A binder to this site on the DUF1844 domain-containing protein faces a mixed chemical surface. Its helices expose aliphatic side chains alongside serines, histidines and an aspartate, so covering the nonpolar patches also means offering partners to polar groups that lose their water.

The target sequence is: MSDTSPAASPASHDAPQTPGFDAMTRDIADVPAVEVITTVAVHLMSAAAVNLGLAEEGEAHKDLDEARKLIQALAGLMDASATEISSFHAAPLRDGLKSLQLAFREASLVPDEPGQGPGEKYTGPVFG

The starting binder, a nanobody, is: EVQLVESGGGLVQPGGSLRLSCAASGFTFSLYDMSWVRQAPGKGLEWIGRITVLGTEYYNPSLKSLVTISRDNSKNTLYLQMNSLRAEDTATYYCARGRLGFFGSPEPGLDDLAYWGQGTTVTVSS

Modelled complex:
Amino acid sequence: MSDTSPAASPASHDAPQTPGFDAMTRDIADVPAVEVITTVAVHLMSAAAVNLGLAEEGEAHKDLDEARKLIQALAGLMDASATEISSFHAAPLRDGLKSLQLAFREASLVPDEPGQGPGEKYTGPVFG
Amino acid sequence: EVQLVESGGGLVQPGGSLRLSCAASGFTFSLYDMSWVRQAPGKGLEWIGRITVLGTEYYNPSLKSLVTISRDNSKNTLYLQMNSLRAEDTATYYCARGRLGFFGSPEPGLDDLAYWGQGTTVTVSS
């Protein structure tokens, strides 16, 4: 994730890739940075959703303190990576982040003030 | 409650095209990979393809030239465009929701599709 880091080890070259899935099974030296970033973003989205009770287990896994941390991290990652993420991937990531922010507000007994919810320092206030 | 409702099926002539829709509700659509699966009369399930939360599309190689999957998160809708239809494409077409998150479950994993729609029937006949 360094800015213009030198090429990684050449011995790790892989066969033809499919986006997303091949990053999990390839040598990290051969994975483009944007692919690493978007893969991490999806994992953050999924983990946050689990902690909001949105997974198959339902509310048994609700932990709003954990969800807040994960949503905050996702928003920060997307903000820091805005120029790296292609416009094709940016919209689905923003949709997911917005969905998580709204689900967090809905799950909160006392909702945060506008602009104070998780990730909102990066996105601004989220309206439904 | 999770609901997936397919529509757009019907009778179509060989060589024709058809677009199927899947209306999703009861879950946060934008956070899930979505799949299309079909079942011809008297046959087993055949995976058609998947579209990820990022919009990346994966297809059954035998069907790749005939189908295109897309999604519209603003409408909570999954689509299947089918072209150059043949009699062997006659089947009931289902949309299905993938698992939340992606930890180690590679394609094609029909076992990971916990929620299915009722299906819409496509008949390709003269």

Residues are numbered sequentially along each chain, without an antibody numbering scheme. All structures and outcomes described here come from computation, and none from measurement.

At the outset, the binder's first complementarity-determining region (CDR1) lies near target Gly96 and Ser99, CDR2 covers target Val42 and Leu93, and CDR3 reaches target Phe21, His43, Ser46 and Ala49. Each candidate is made from the baseline, the best design so far, and its replacements carry forward only if it improves on that design.

## Candidate 1

T56D replaces a CDR2 threonine that rests against target Pro19, and P108D replaces a CDR3 proline with no lasting target contact. The modeled complex suggests that the pair tightens binding, and it becomes the baseline. The binder shifts, and Asp56 hydrogen-bonds to target His89, while Asp108 remains unengaged. A carboxylate suits an imidazole donor, although neither replacement is tested alone.

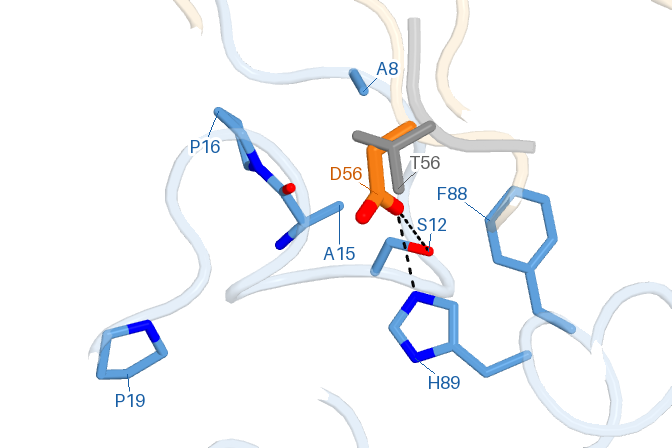
T56D near target Pro19, Phe88 and His89, with the old side chain gray, the new one orange and target residues blue. Each close-up shows one of several predicted models, with close polar atoms joined by dashes; only those that persist from model to model count as bonds in the text.

## Candidate 2

S30F replaces a CDR1 serine that touches target Asp95 and hydrogen-bonds to target Ser99, while D56S removes the carboxylate bonded to target His89. The predicted consequence for complex formation is a large loss. No reliable binding geometry emerges, so the cost of disturbing both polar contacts can only be inferred.

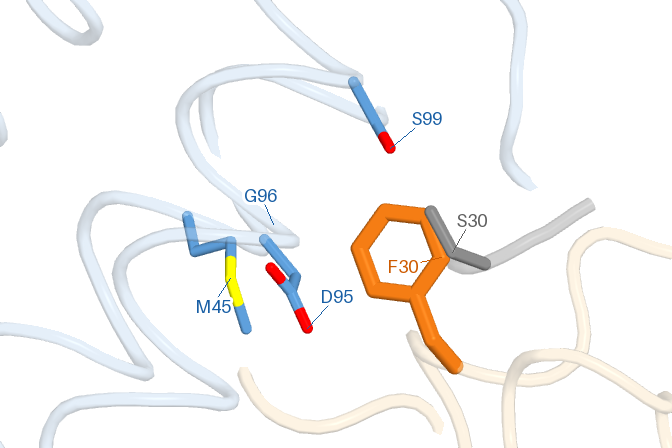
S30F beside target Asp95, Gly96 and Ser99.

## Candidate 3

In CDR3, F103Y adds a hydroxyl to a ring that grazes target Val50, and G104F enlarges a glycine without a stable contact. With these replacements, the computed interaction is undermined. In the shifted complex, Tyr103 has no persistent partner and Phe104 only brushes target Met24. The added bulk may restrict the loop while burying little surface.

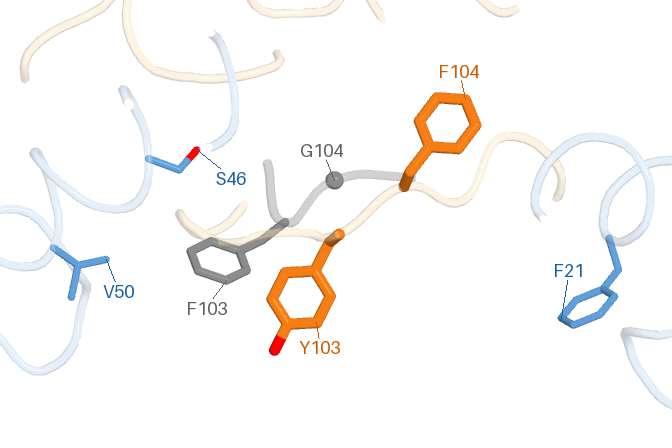
F103Y and G104F with target Phe21, Ser46 and Val50.

## Candidate 4

F103Y again alters the ring near target Val50, now with E57T at a noncontacting CDR2 position. Modeling indicates tighter binding, and both replacements join the baseline. Tyr103 lightly touches target Ser46, Thr57 stays unengaged, and a shift lets binder Asp56 pack against target His89. That closer fit may explain the gain. The earlier loss perhaps arises from G104F, unless E57T compensates for the tyrosine here.

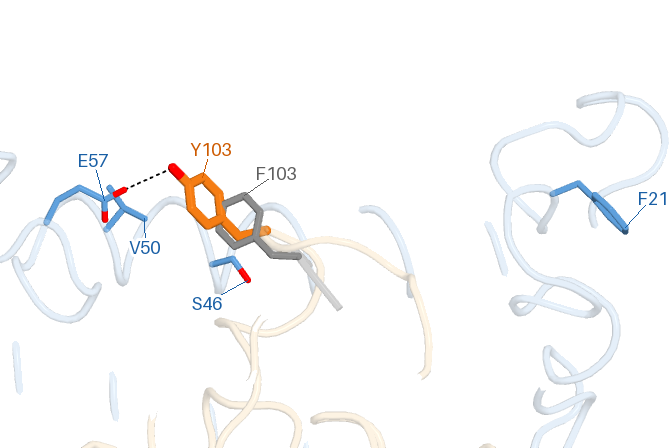
F103Y near target Phe21, Ser46 and Val50.

## Candidate 5

D56H replaces the aspartate that bonds to and packs against target His89, and P106M replaces a CDR3 proline grazing target Asp22. For complex formation, the prediction is a loss. The binder moves, leaving His56 in marginal contact with target His89 and Met106 without a partner. The missing hydrogen bond is a plausible cause.

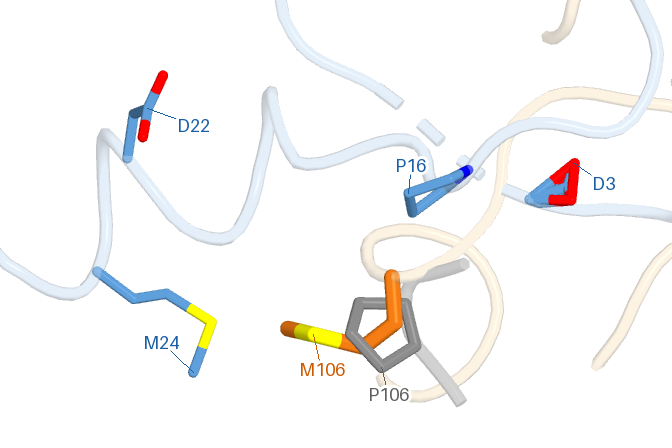
P106M with target Asp22 and Met24.

## Candidate 6

D56E lengthens the acid paired with target His89, while G101T adds a branched side chain where CDR3 skims target Val42 and Ser46. Together they weaken the modeled interaction. Glu56 keeps the hydrogen bond but loses the packing in a shifted complex, and Thr101 only grazes target Ser46. Either excess reach at position 56 or crowding at 101 could be responsible.

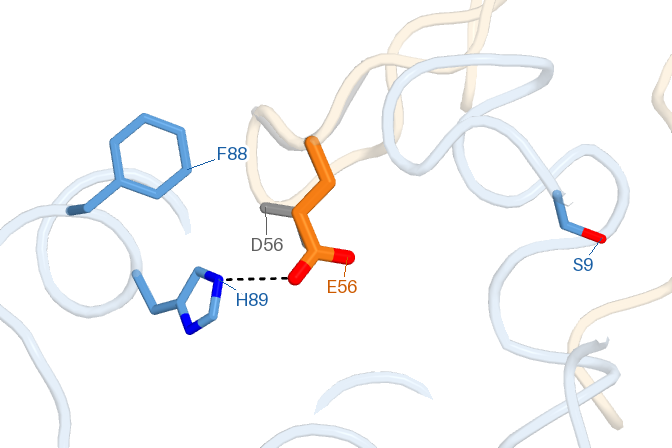
D56E beside target Phe88 and His89.

## Candidate 7

D56Q offers target His89 a longer, neutral amide, and G101W puts an indole in place of the glycine near target Val42 and Ser46. The calculation suggests much looser binding. No dependable arrangement is found, so contacts cannot explain the result, though tryptophan may be too large to sit so near the helix.

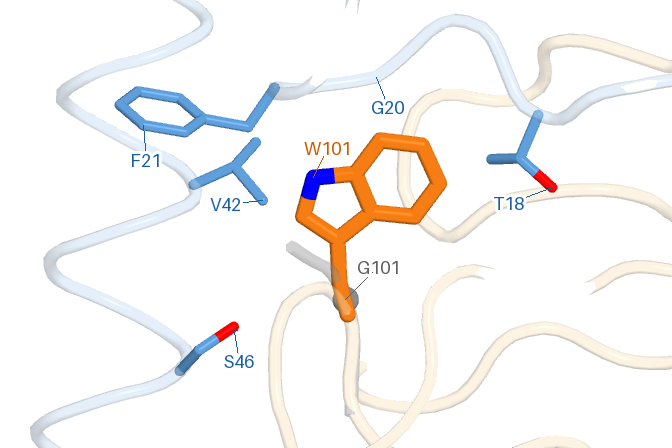
G101W with target Phe21, Val42 and Ser46.

## Candidate 8

S30T adds a methyl group to the serine bonded to target Ser99, and A114V enlarges a noncontacting CDR3 residue. The computed effect on complex formation is a gain, and both enter the baseline. Thr30 keeps the hydrogen bond and also rests against target Asp95, while Val114 makes no lasting contact. Threonine probably helps by combining a hydroxyl with extra packing surface, but an indirect contribution from valine remains possible.

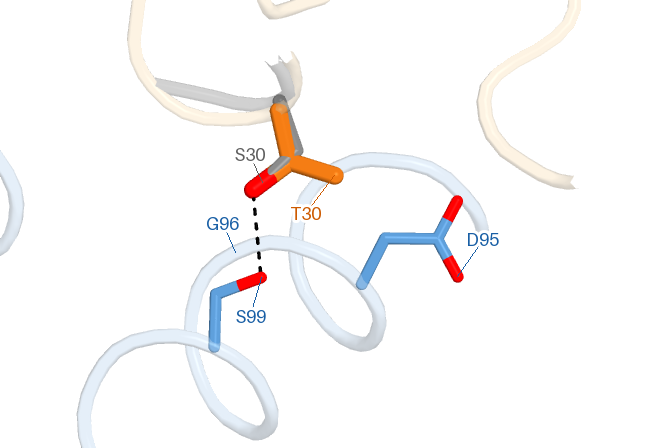
S30T beside target Asp95, Gly96 and Ser99.

## Candidate 9

L54F enlarges the CDR2 leucine seated among target Val42, His89 and Leu93. F102M replaces the CDR3 ring lying across target Thr39, Val42 and His43. As a result, the predicted interaction is severely undermined. No trustworthy geometry remains to inspect. Since both new residues are nonpolar, shape seems to matter at one or both sites.

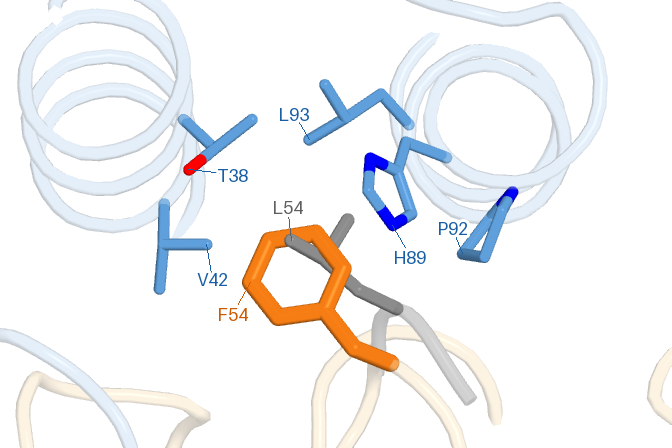
L54F among target Val42, His89 and Leu93.

## Candidate 10

L54P replaces the same leucine, and G55L enlarges the neighboring glycine, which brushes target Phe88. The modeled complex points to far weaker binding. Pro54 meets target Thr38 and Val42, and Leu55 meets target Phe88 and Pro92, but the binder shifts and its Phe102 leaves target Thr39 and His43. The new contacts apparently cannot repay this loss and that of leucine's packing against target His89 and Leu93.

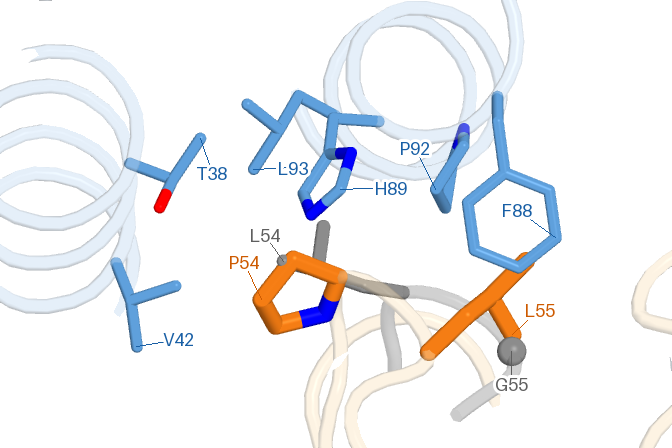
L54P and G55L with target Thr38, Val42, Phe88 and Pro92.

## Candidate 11

D56V makes the partner of target His89 nonpolar, and P106I replaces a proline that, in the current baseline, rests on target Phe21. The expected consequence for association is a loss. After a shift, Val56 scarcely reaches target His89, and Ile106 only skims target Pro19 and Phe21. Valine's side chain cannot hydrogen-bond, and removing proline may relax a useful loop conformation.

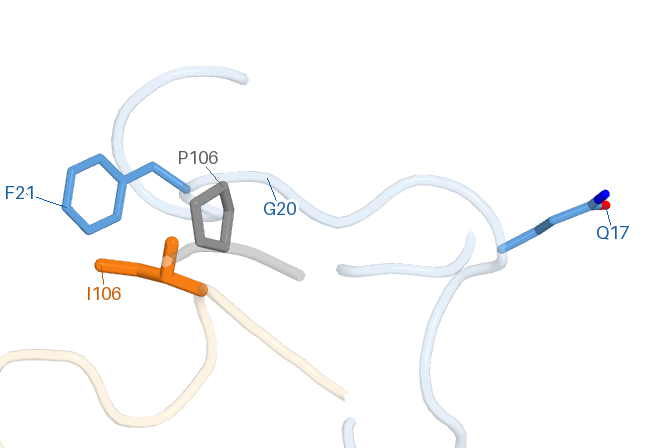
P106I near target Gln17, Gly20 and Phe21.

## Candidate 12

In CDR1, T28I replaces a threonine grazing target Leu54 and Ser99, and T30L replaces the one engaging target Asp95 and Ser99. These replacements weaken the computed interaction. Ile28 packs against target Leu54 and Leu30 against target Asp95, but the bond to target Ser99 disappears. Binder Leu31 also leaves target Gly96 and Leu100, and binder framework residue Asn73 loses its bond to target Asp95, suggesting that the larger side chains displace their neighbors.

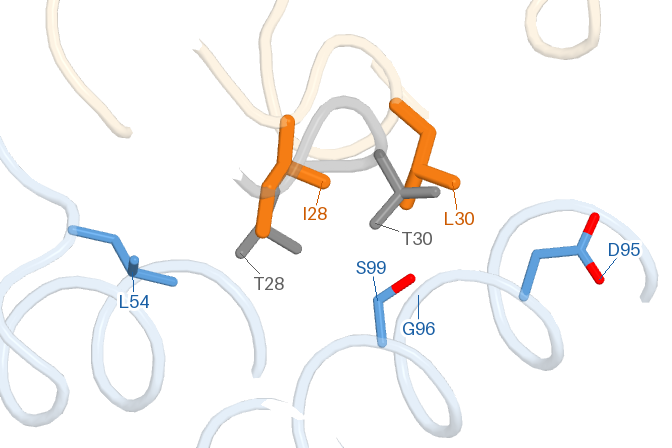
T28I and T30L with target Leu54, Asp95 and Ser99.

## Candidate 13

D56S shortens the partner of target His89, and G101F replaces a glycine whose backbone now hydrogen-bonds to target Ser46. The model suggests that binding loosens greatly. Ser56 makes only glancing contacts. Phe101 loses the backbone bond and lies against target Val42 and His43, while binder Phe102 leaves target Thr39 and His43. The new ring appears to compete with its neighbor for the same surface.

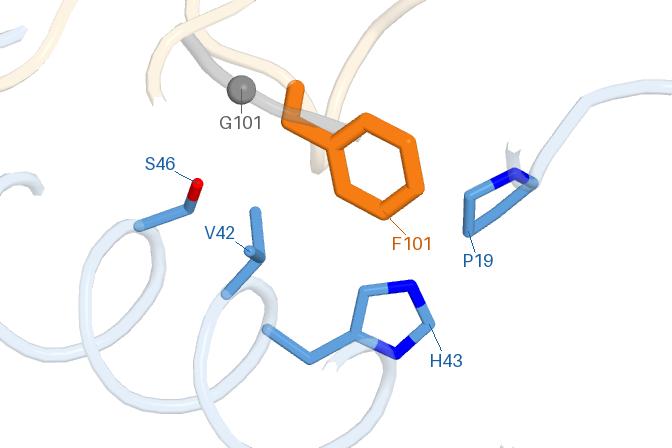
G101F near target Val42, His43 and Ser46, with the old binder superimposed on the new pose.

## Candidate 14

T30S and D108P restore two starting residues, the first facing target Asp95 and Ser99 and the second where there is no stable contact. The predicted result for complex formation is a loss. Ser30 keeps its hydrogen bond but no longer packs against target Asp95. Pro108 stays unengaged, while binder Pro106 leaves target Phe21 and binder Leu100 gains target Ser46. The missing methyl group or a reshaped CDR3 could account for the decline.

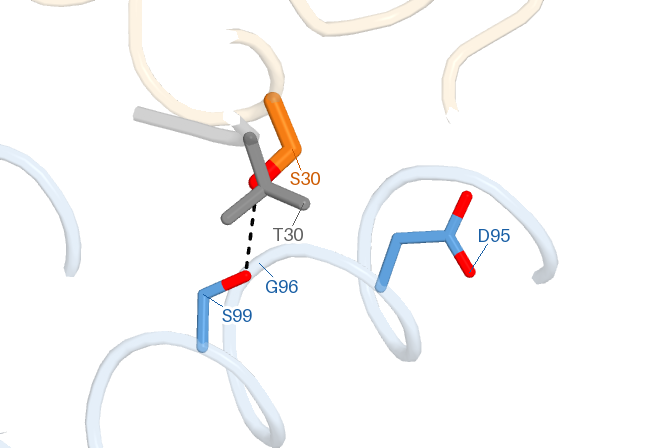
T30S beside target Asp95, Gly96 and Ser99.

## Candidate 15

T30N substitutes an amide for the threonine contacting target Asp95 and Ser99, and T52V removes a hydroxyl from a noncontacting CDR2 residue. Owing to this pair, the modeled interaction is undermined. Asn30 still bonds to target Ser99, and Val52 finds no partner. However, binder Leu31, Val53 and Asn73 lose contacts with target Leu100, Val42 and Asp95, respectively. Keeping one hydrogen bond seems insufficient when the surrounding fit changes.

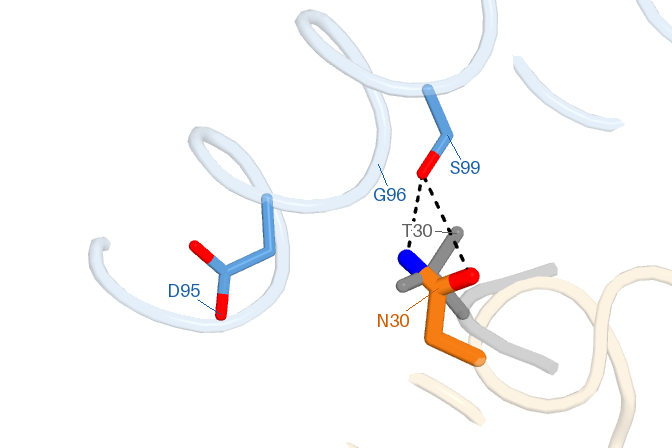
T30N with target Asp95, Gly96 and Ser99.

## Candidate 16

D56F exchanges the carboxylate at target His89 for a ring, and Y115E makes a noncontacting CDR3 tyrosine acidic. The modeled complex indicates much looser binding. Phe56 packs against the histidine without a hydrogen bond, and Glu115 lies near target Glu56, where repulsion is likely. The accompanying shift probably adds to the cost, as binder Gly101 loses its bond to target Ser46 and binder Phe102 leaves target Thr39 and His43.

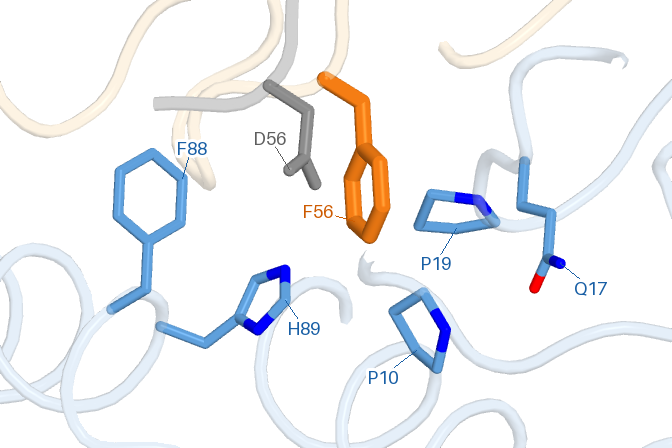
D56F near target Pro19, Phe88 and His89.

## Candidate 17

T30K puts a long cation in place of the threonine at target Asp95 and Ser99, and P106L replaces the proline on target Phe21. The computed consequence for association is a large loss. Lys30 retains both contacts and adds a salt bridge to target Asp95, and further contacts form elsewhere. Yet Leu106 disengages, binder Leu31 leaves target Gly96 and Leu100, and binder Asn73 loses its hydrogen bond. These losses apparently outweigh the new charge pairing.

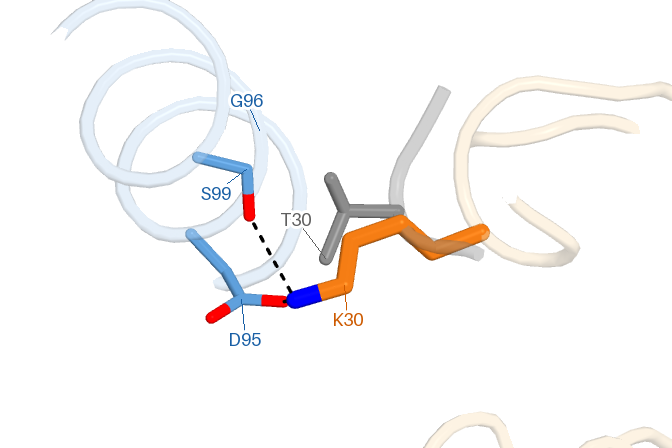
T30K beside target Asp95, Gly96 and Ser99.

## Candidate 18

T30S again trims the threonine at target Asp95 and Ser99, now with E107Y at a noncontacting CDR3 position. With both in place, the predicted interaction weakens. Ser30 preserves both contacts this time, and Tyr107 finds none, but the binder shifts and its Pro106 leaves target Phe21. A disturbed CDR3 may therefore matter more here than the missing methyl group.

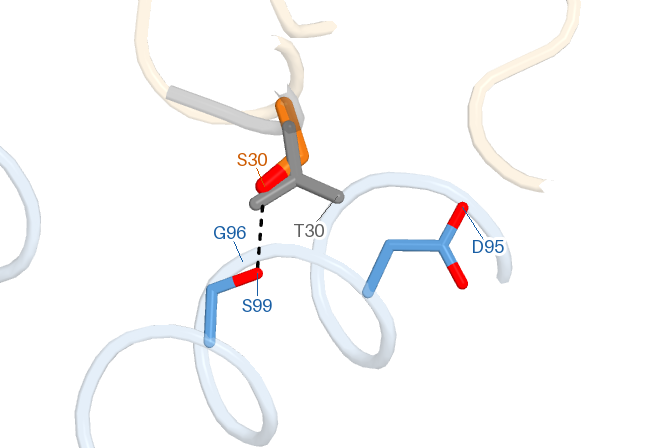
T30S near target Asp95, Gly96 and Ser99.

## The resulting design

The best design overall is candidate 8, which carries S30T, T56D, E57T, F103Y, P108D and A114V. It is predicted to bind far better than the starting nanobody, and its interface is modeled with confidence.

Its sequence is: EVQLVESGGGLVQPGGSLRLSCAASGFTFTLYDMSWVRQAPGKGLEWIGRITVLGDTYYNPSLKSLVTISRDNSKNTLYLQMNSLRAEDTATYYCARGRLGFYGSPEDGLDDLVYWGQGTTVTVSS

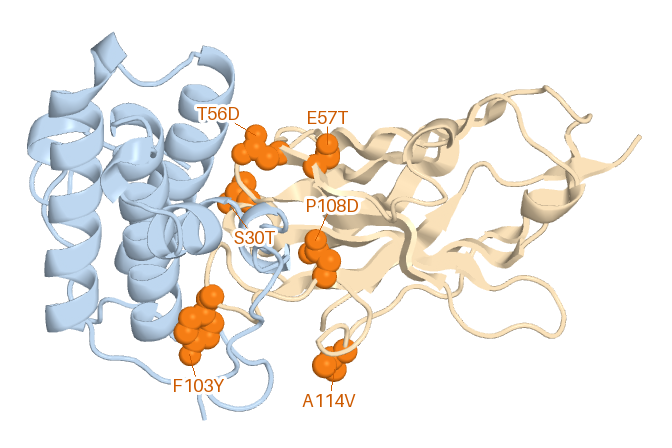
The final complex, with the target pale blue, the binder pale orange and side chains that differ from the start as orange spheres.

The predictions favor compact polar side chains at two binder positions. Thr30 offers a hydroxyl to target Ser99 while packing against target Asp95, and Asp56 presents a short carboxylate to target His89. Hydrogen bonds from binder Asn73 to target Asp95, and from binder Tyr32 to the backbone of target Leu54, accompany them.

The favored nonpolar contacts appear to depend on shape. Binder Val53 and Leu54 cover target Val42, with the leucine extending to target His89 and Leu93, and the ring of binder Phe102 spans target Thr39, Val42 and His43. Binder Leu31 covers target Gly96 and Leu100, while binder Leu100 meets target Ala49 and Ala55. In CDR3, the models also favor glycine at 101, whose backbone reaches target Ser46, and proline at 106, against target Phe21.

Because the replacements come in pairs, individual preferences remain inferences. With that limit, the predictions argue against long or bulky residues at binder position 30, departures from aspartate at 56, side chains at 101, reshaping at 54 or 102, and an acid near target Glu56. They favor preserving this set of contacts over adding a new one that displaces it.